Side-chain changes in a nanobody against CopZ

The target was the bacterial copper chaperone CopZ.

Target sequence: MTQEIIQVEGMSCEHCKNAVESALAKLNGVSSAEVNLAKNNVRVEYNDSKANIERMKEAIEDQGYDVK

Starting nanobody, numbered sequentially along the chain: QVQLVESGGGVVQPGRSLRLSCAASGSLANLHGMGWYRQAPGKQRELVASIRIRSGRTNYADSVKGRFTISRDNSKNTMYLQMNSLKPEDTAVYYCYAVKKTYDADYGPALYYYWGQGTQVTVSS

Folding the sequences together gives this model.
Amino acid sequence: MTQEIIQVEGMSCEHCKNAVESALAKLNGVSSAEVNLAKNNVRVEYNDSKANIERMKEAIEDQGYDVK
Amino acid sequence: QVQLVESGGGVVQPGRSLRLSCAASGSLANLHGMGWYRQAPGKQRELVASIRIRSGRTNYADSVKGRFTISRDNSKNTMYLQMNSLKPEDTAVYYCYAVKKTYDADYGPALYYYWGQGTQVTVSS
Repeated sequence: MTQEIIQVEGMSCEHCKNAVESALAKLNGVSSAEVNLAKNNVRVEYNDSKANIERMKEAIEDQGYDVK
Repeated sequence: QVQLVESGGGVVQPGRSLRLSCAASGSLANLHGMGWYRQAPGKQRELVASIRIRSGRTNYADSVKGRFTISRDNSKNTMYLQMNSLKPEDTAVYYCYAVKKTYDADYGPALYYYWGQGTQVTVSS
């Protein structure tokens, strides 16, 4: 399992947190996603044989958020 | 109110190239992304390629990876799709799209989609 922290702009609310966490949890190979609203990031754990960081960034952007 | 005008479609032989253009005008503030869908006769619309405005991140359908390239000229508000090594299965109407967003402090971003009228690409011998 690989762990990464992705910096995400525009997450200001619990709805934002839920949207991002749900979008990442749907991806094959992602085992957990935990948004930190105070730090504007999400911590992800994933199987790097099945998922990659670029697919996760795309999923976040598909929800309308900007990824750093 | 975003206006999108596609150009560059045509009839070509397999193995040849085409370059599609999508000129955007109107109210272009808060663009989030742009891209191309295509629809072949009797099939559902499928995403071909997309680009995010702020990050520049691109994505491609597996069927076009390595053959098609999406790019954008920020100074002209124009997006391009370079289509190399065209195959008969690439025959479709190609639609440009753009995504604008608005932001609500309680609900986050809301996305709004705008579409061009499409340009025909036909690949046949």

All structures and outcomes here come from computation, so "better" and "worse" describe predictions and not measured affinities.

The first candidate, R54Y in CDR2, was predicted to bind better than the starting sequence. The arginine had formed salt bridges with target E9 and D66 and rested against D66. Tyrosine gave up the charge pairing but kept the D66 contact and added one with target K68. A broad ring may suit this mixed-charge loop surface because it can lie along side chains without repelling the lysine. R54Y became the parent sequence.

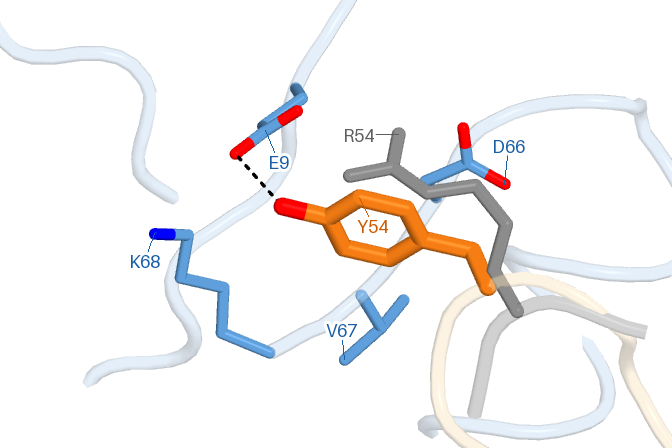
R54Y beside target E9, D66, V67 and K68, with the old side chain in gray, the new one in orange and target residues in blue. Each close-up shows one of several predicted models, with close polar atoms joined by dashes; the text goes by what most predictions agree on, which may be fewer bonds.

R57K, also in CDR2, was predicted to bind far worse. In the parent sequence, binder R57 formed salt bridges with E54 and E61 on a target helix and lay against E61 and the like-charged target K57. The lysine candidate could not be placed reliably on the target, so its contacts were unknown. Positive charge alone was evidently insufficient, perhaps because spanning the glutamates needs arginine's longer reach and wide guanidinium group. R57 was kept.

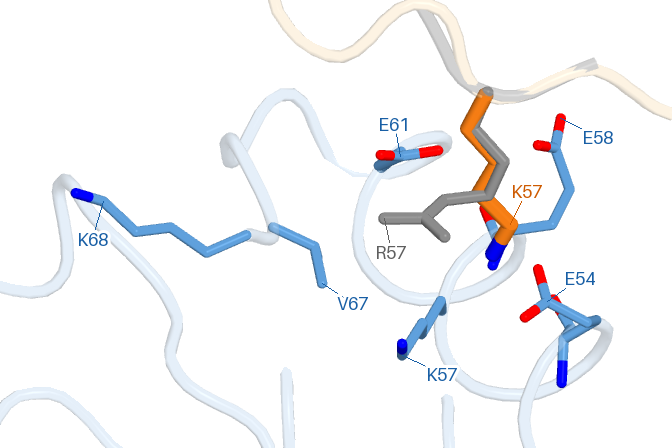
R57K overlaid on the earlier design's pose, with target E54, K57, E58, E61, V67 and K68.

In CDR3, K101Y led to much worse predicted binding. The lysine had donated a hydrogen bond to the backbone of target G64 and paired with target D66. No dependable binding arrangement emerged for tyrosine. It cannot make that salt bridge, and its rigid ring may have fitted poorly where a flexible chain had been. The change was dropped.

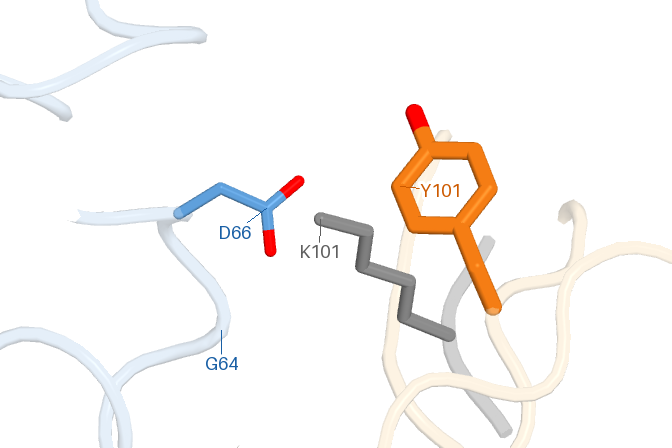
K101Y superimposed on the earlier design's pose, near target G64 and D66.

The next candidate, K101R, was predicted to bind better. Arginine preserved both the hydrogen bond to the target G64 backbone and the D66 salt bridge, and it also settled against G64. Elsewhere, binder R57 gained contact with target E58 and a hydrogen bond to the K68 backbone. Together with the tyrosine result, this suggested that position 101 favors a positive hydrogen-bond donor, with arginine's flat tip adding useful surface. The parent sequence became R54Y/K101R.

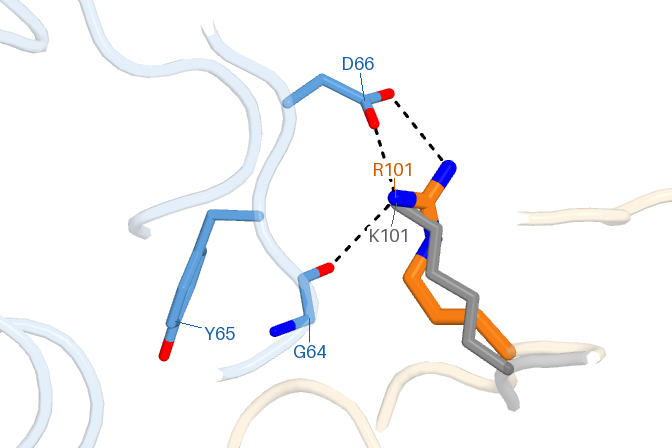
K101R with target G64, Y65 and D66.

D106Y in CDR3 left predicted binding about the same. The aspartate had only grazed target C13 and H15, and the tyrosine did likewise. Neither side chain engaged this edge of the site closely, which probably explains why trading a charge for a ring mattered so little. The parent sequence stood.

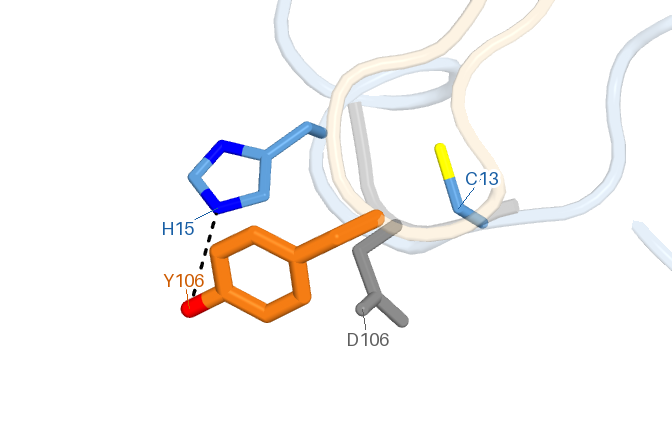
D106Y near target C13 and H15.

With L111I in CDR3, the nanobody was predicted to bind far worse. The leucine had sat against target G64, whose lack of a side chain lets a partner approach the backbone closely. The isoleucine candidate yielded no trustworthy pose. The two residues are equal in size and similarly nonpolar, so the likely problem was shape: isoleucine branches nearer its own backbone, which could spoil the fit or disturb the loop. L111 stayed.

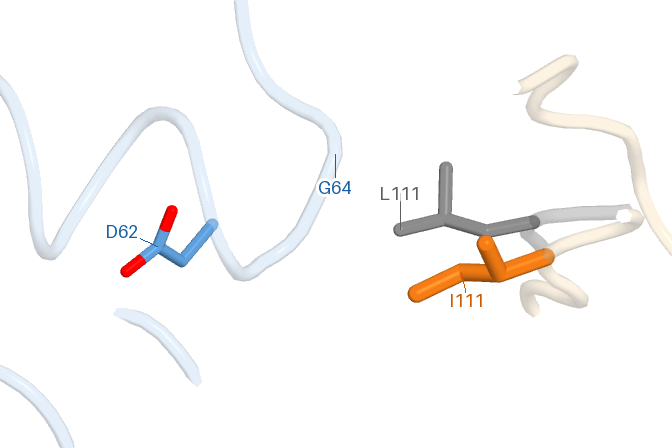
L111I placed on the earlier design's pose, with target D62 and G64.

G108R, another CDR3 change, was predicted to bind worse. The glycine had lightly brushed target C13, C16 and Y65. Arginine lay against target H15 and hydrogen-bonded to it, while binder R52 gained a salt bridge with target E58. However, binder S55 lost its hydrogen bond to target E61, and binder R57 lost its packing against E61 and a hydrogen bond to the target V67 backbone. The new contacts apparently did not repay the disruption in CDR2, and the change was discarded.

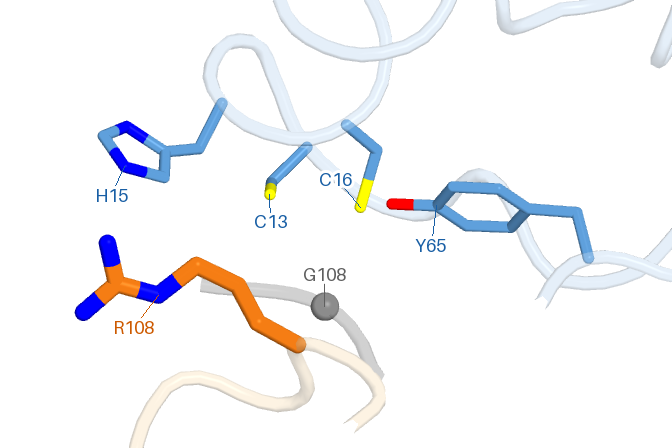
G108R among target C13, H15, C16 and Y65.

Predicted binding was also worse for G108M. Where glycine had made only glancing contact, methionine nestled against target H15 and C16. Again the losses fell in CDR2: binder Y54 left target V67, S55 lost its bond to target E61, and R57 lost its bond to the target K68 backbone. Since charged and nonpolar replacements both did this, added bulk or the loss of glycine's backbone freedom may have altered how the nanobody sat. G108 was retained.

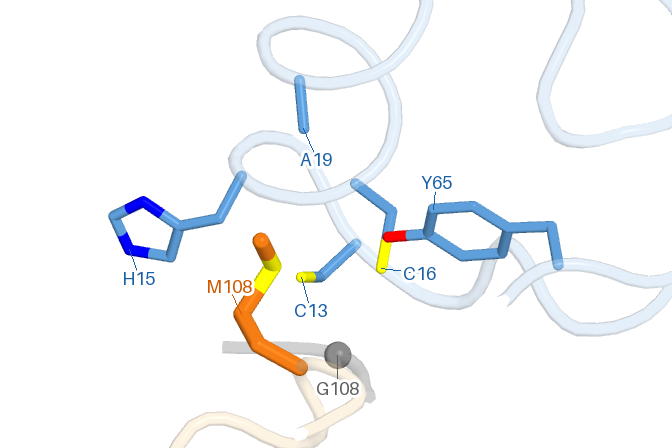
G108M among target C13, H15, C16, A19 and Y65.

Y54T was predicted to bind much worse than the parent sequence, in which the tyrosine spread across target E9, D66, V67 and K68. Threonine reached only D66, and the nanobody shifted on the target. Binder R57 also lost its contact with target E58 and its bond to the K68 backbone. A hydroxyl on a short side chain seemed a poor substitute for the ring's coverage, and Y54 remained.

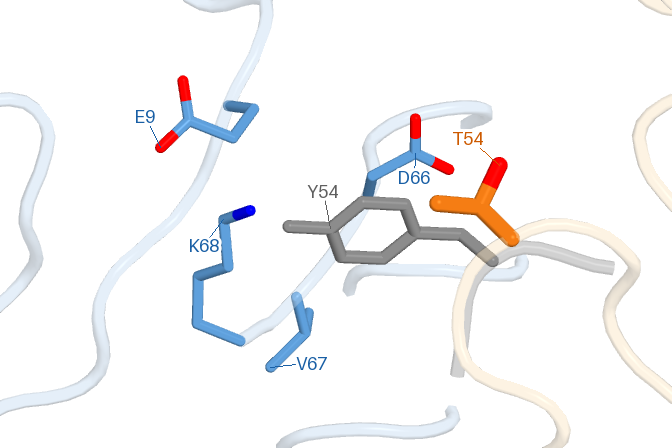
Y54T with target E9, D66, V67 and K68.

For S55W in CDR2, the prediction showed no clear difference in binding. The serine's hydrogen bond to target E61 gave way to tryptophan contacts with target D66, V67 and K68. Binder R57 gained contact with K68, and target R55 picked up a hydrogen bond from the binder's Y60 backbone and a salt bridge with the binder's D62. Meanwhile, binder Y54 lost V67 and K68, and binder R57 lost target E58. The tryptophan largely took over surface that its neighbor had covered, so gains and losses plausibly canceled. It was not adopted.

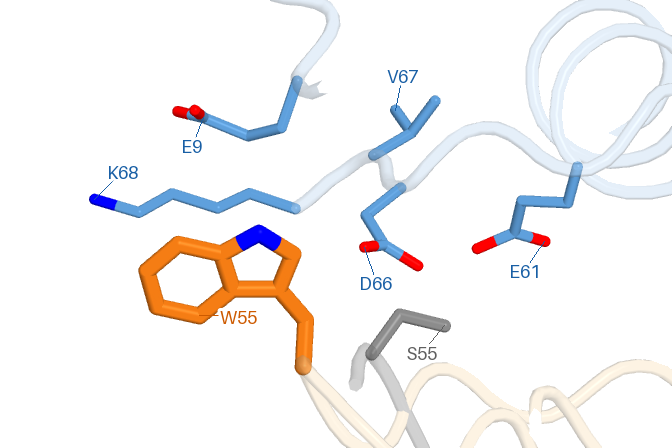
S55W with target E9, E61, D66, V67 and K68.

The candidate Y54L was predicted to bind far worse. Of the patch the tyrosine had covered, from target E9 to the D66–K68 stretch, leucine only skimmed D66. Binder S55 lost its bond to target E61, and binder R57 lost target E58 and the K68 backbone bond. A nonpolar side chain was therefore not enough. Across arginine, threonine, leucine and tyrosine, the position appeared to favor long reach combined with a flat, uncharged face. Tyrosine was kept.

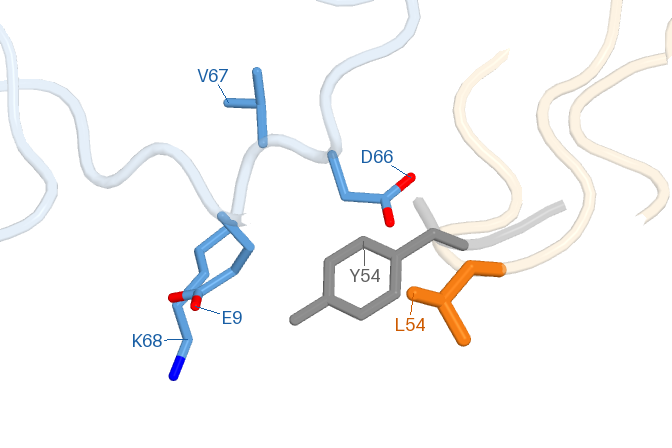
Y54L with target E9, D66, V67 and K68.

R52K in CDR2 was predicted to bind better. The arginine had rested against target E61 and formed a salt bridge with target D62. Lysine maintained both and also fitted against D62. Binder N59 gained a hydrogen bond to target E58, while binder R57 lost one to the target V67 backbone. The slimmer lysine may sit more easily against this acidic end of the helix, although the same swap had been very costly at position 57. The parent sequence became R52K/R54Y/K101R.

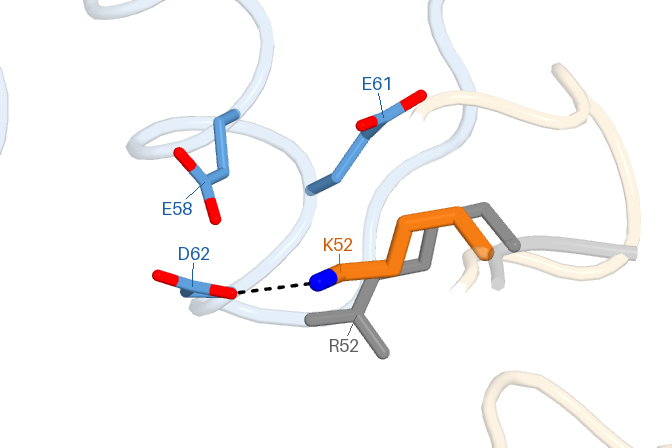
R52K beside target E58, E61 and D62.

On this parent sequence, D106Y again made no appreciable difference to predicted binding. This time the tyrosine leaned against target H15, where aspartate had only skirted C13 and H15, and binder Y103 gained a hydrogen bond to target S12. The contacts did not explain why these additions brought no benefit. D106 stayed.

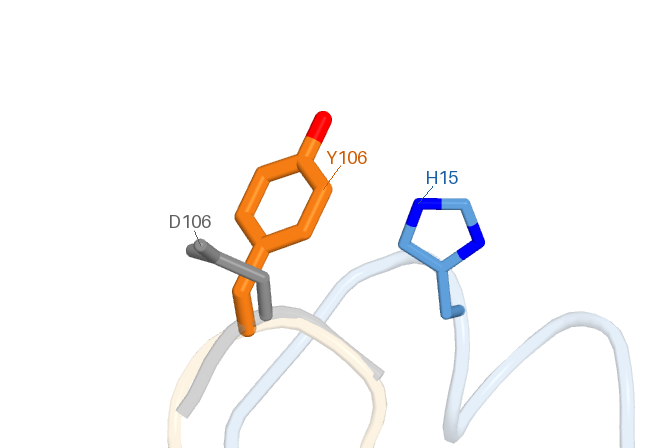
D106Y beside target H15.

A105P in CDR3 was predicted to bind about as well as the parent sequence. Alanine had made marginal contact with target S12 and C13, and proline made none that persisted. There was probably little to lose here, and the loop seemed to tolerate the more rigid residue. The change was not carried forward.

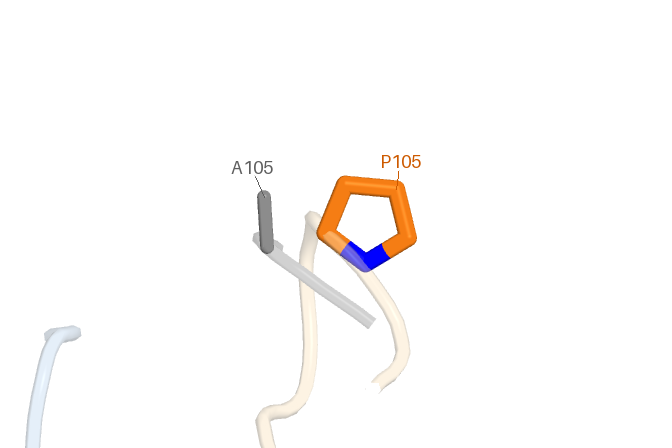
A105P, with no target residue near enough to be drawn.

Predicted binding was essentially unchanged by T58I in CDR2. Neither threonine nor isoleucine touched the target consistently, although the flanking binder residues R57 and N59 did. Swapping a hydroxyl for hydrocarbon away from the contact surface presumably had little to act on, and T58 was kept.

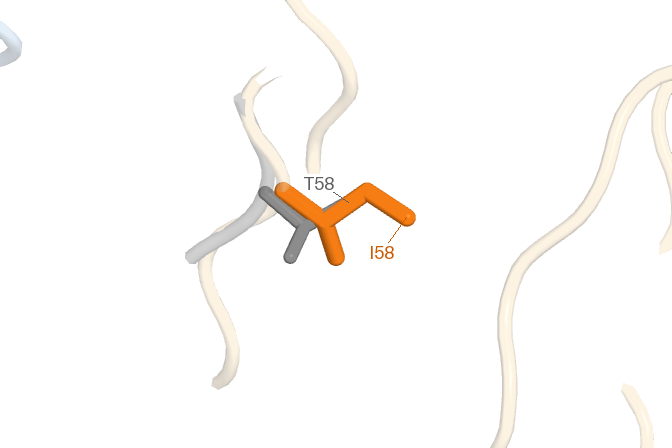
T58I, with no target residue within drawing range.

S55R was predicted to bind far worse. The serine had hydrogen-bonded to target E61, and although arginine could in principle pair with that glutamate, the candidate gave no credible pose. Size alone was an unlikely cause, since tryptophan had been tolerated. Another positive charge near binder R57 and target K57 may have been unfavorable, but no contacts were available to confirm this. The parent sequence stood.

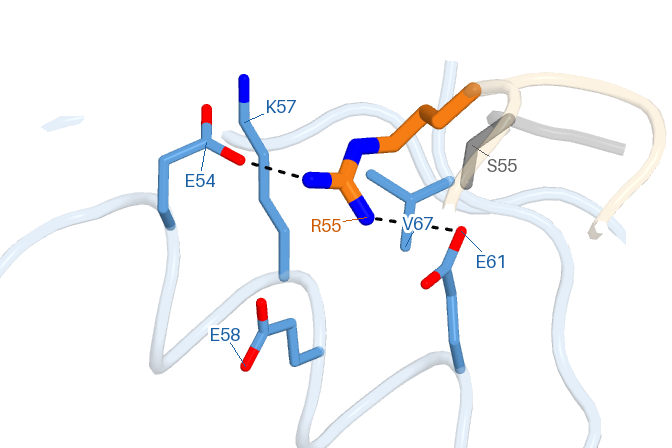
S55R laid over the earlier design's pose, with target E54, K57, E58, E61 and V67.

The best design overall was R52K/R54Y/K101R. It was predicted to bind far better than the starting nanobody, with moderate confidence in the modelled interface.

Final sequence: QVQLVESGGGVVQPGRSLRLSCAASGSLANLHGMGWYRQAPGKQRELVASIKIYSGRTNYADSVKGRFTISRDNSKNTMYLQMNSLKPEDTAVYYCYAVKRTYDADYGPALYYYWGQGTQVTVSS

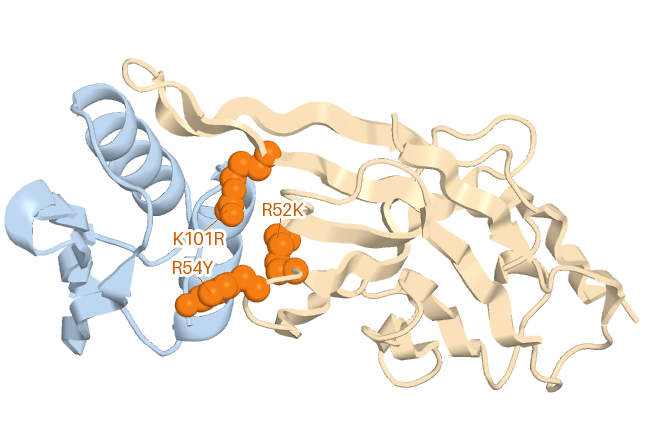
The whole final complex, with the target in pale blue, the binder in pale orange and the side chains that differ from the start as orange spheres.

The predictions favored a binder that grips CopZ's acidic helix, from E54 to D62, and the following loop, from G64 to K68. On the helix, they favored lysine at binder position 52 for target D62 and arginine at 57 for target E54 and E61, supported by hydrogen bonds from binder S55 to target E61 and binder N59 to target E58. On the loop, they favored tyrosine at 54 lying across target D66 to K68 and reaching E9, arginine at 101 linking the G64 backbone with D66, and leucine at 111 against G64. Binder H32 and P109 also met G64, and binder Y103 and Y107 touched target G10 and H15, but these positions were not varied.

The predictions disfavored shorter, nonaromatic side chains at binder position 54, arginine at 55, lysine at 57, tyrosine at 101, bulky replacements for glycine at 108 and isoleucine at 111. The changes tried at 58, 105 and 106 offered nothing. Overall, the predictions favored refining the fit on the target's acidic helix and adjoining loop over adding contacts near H15, particularly when those additions cost CDR2 its hold.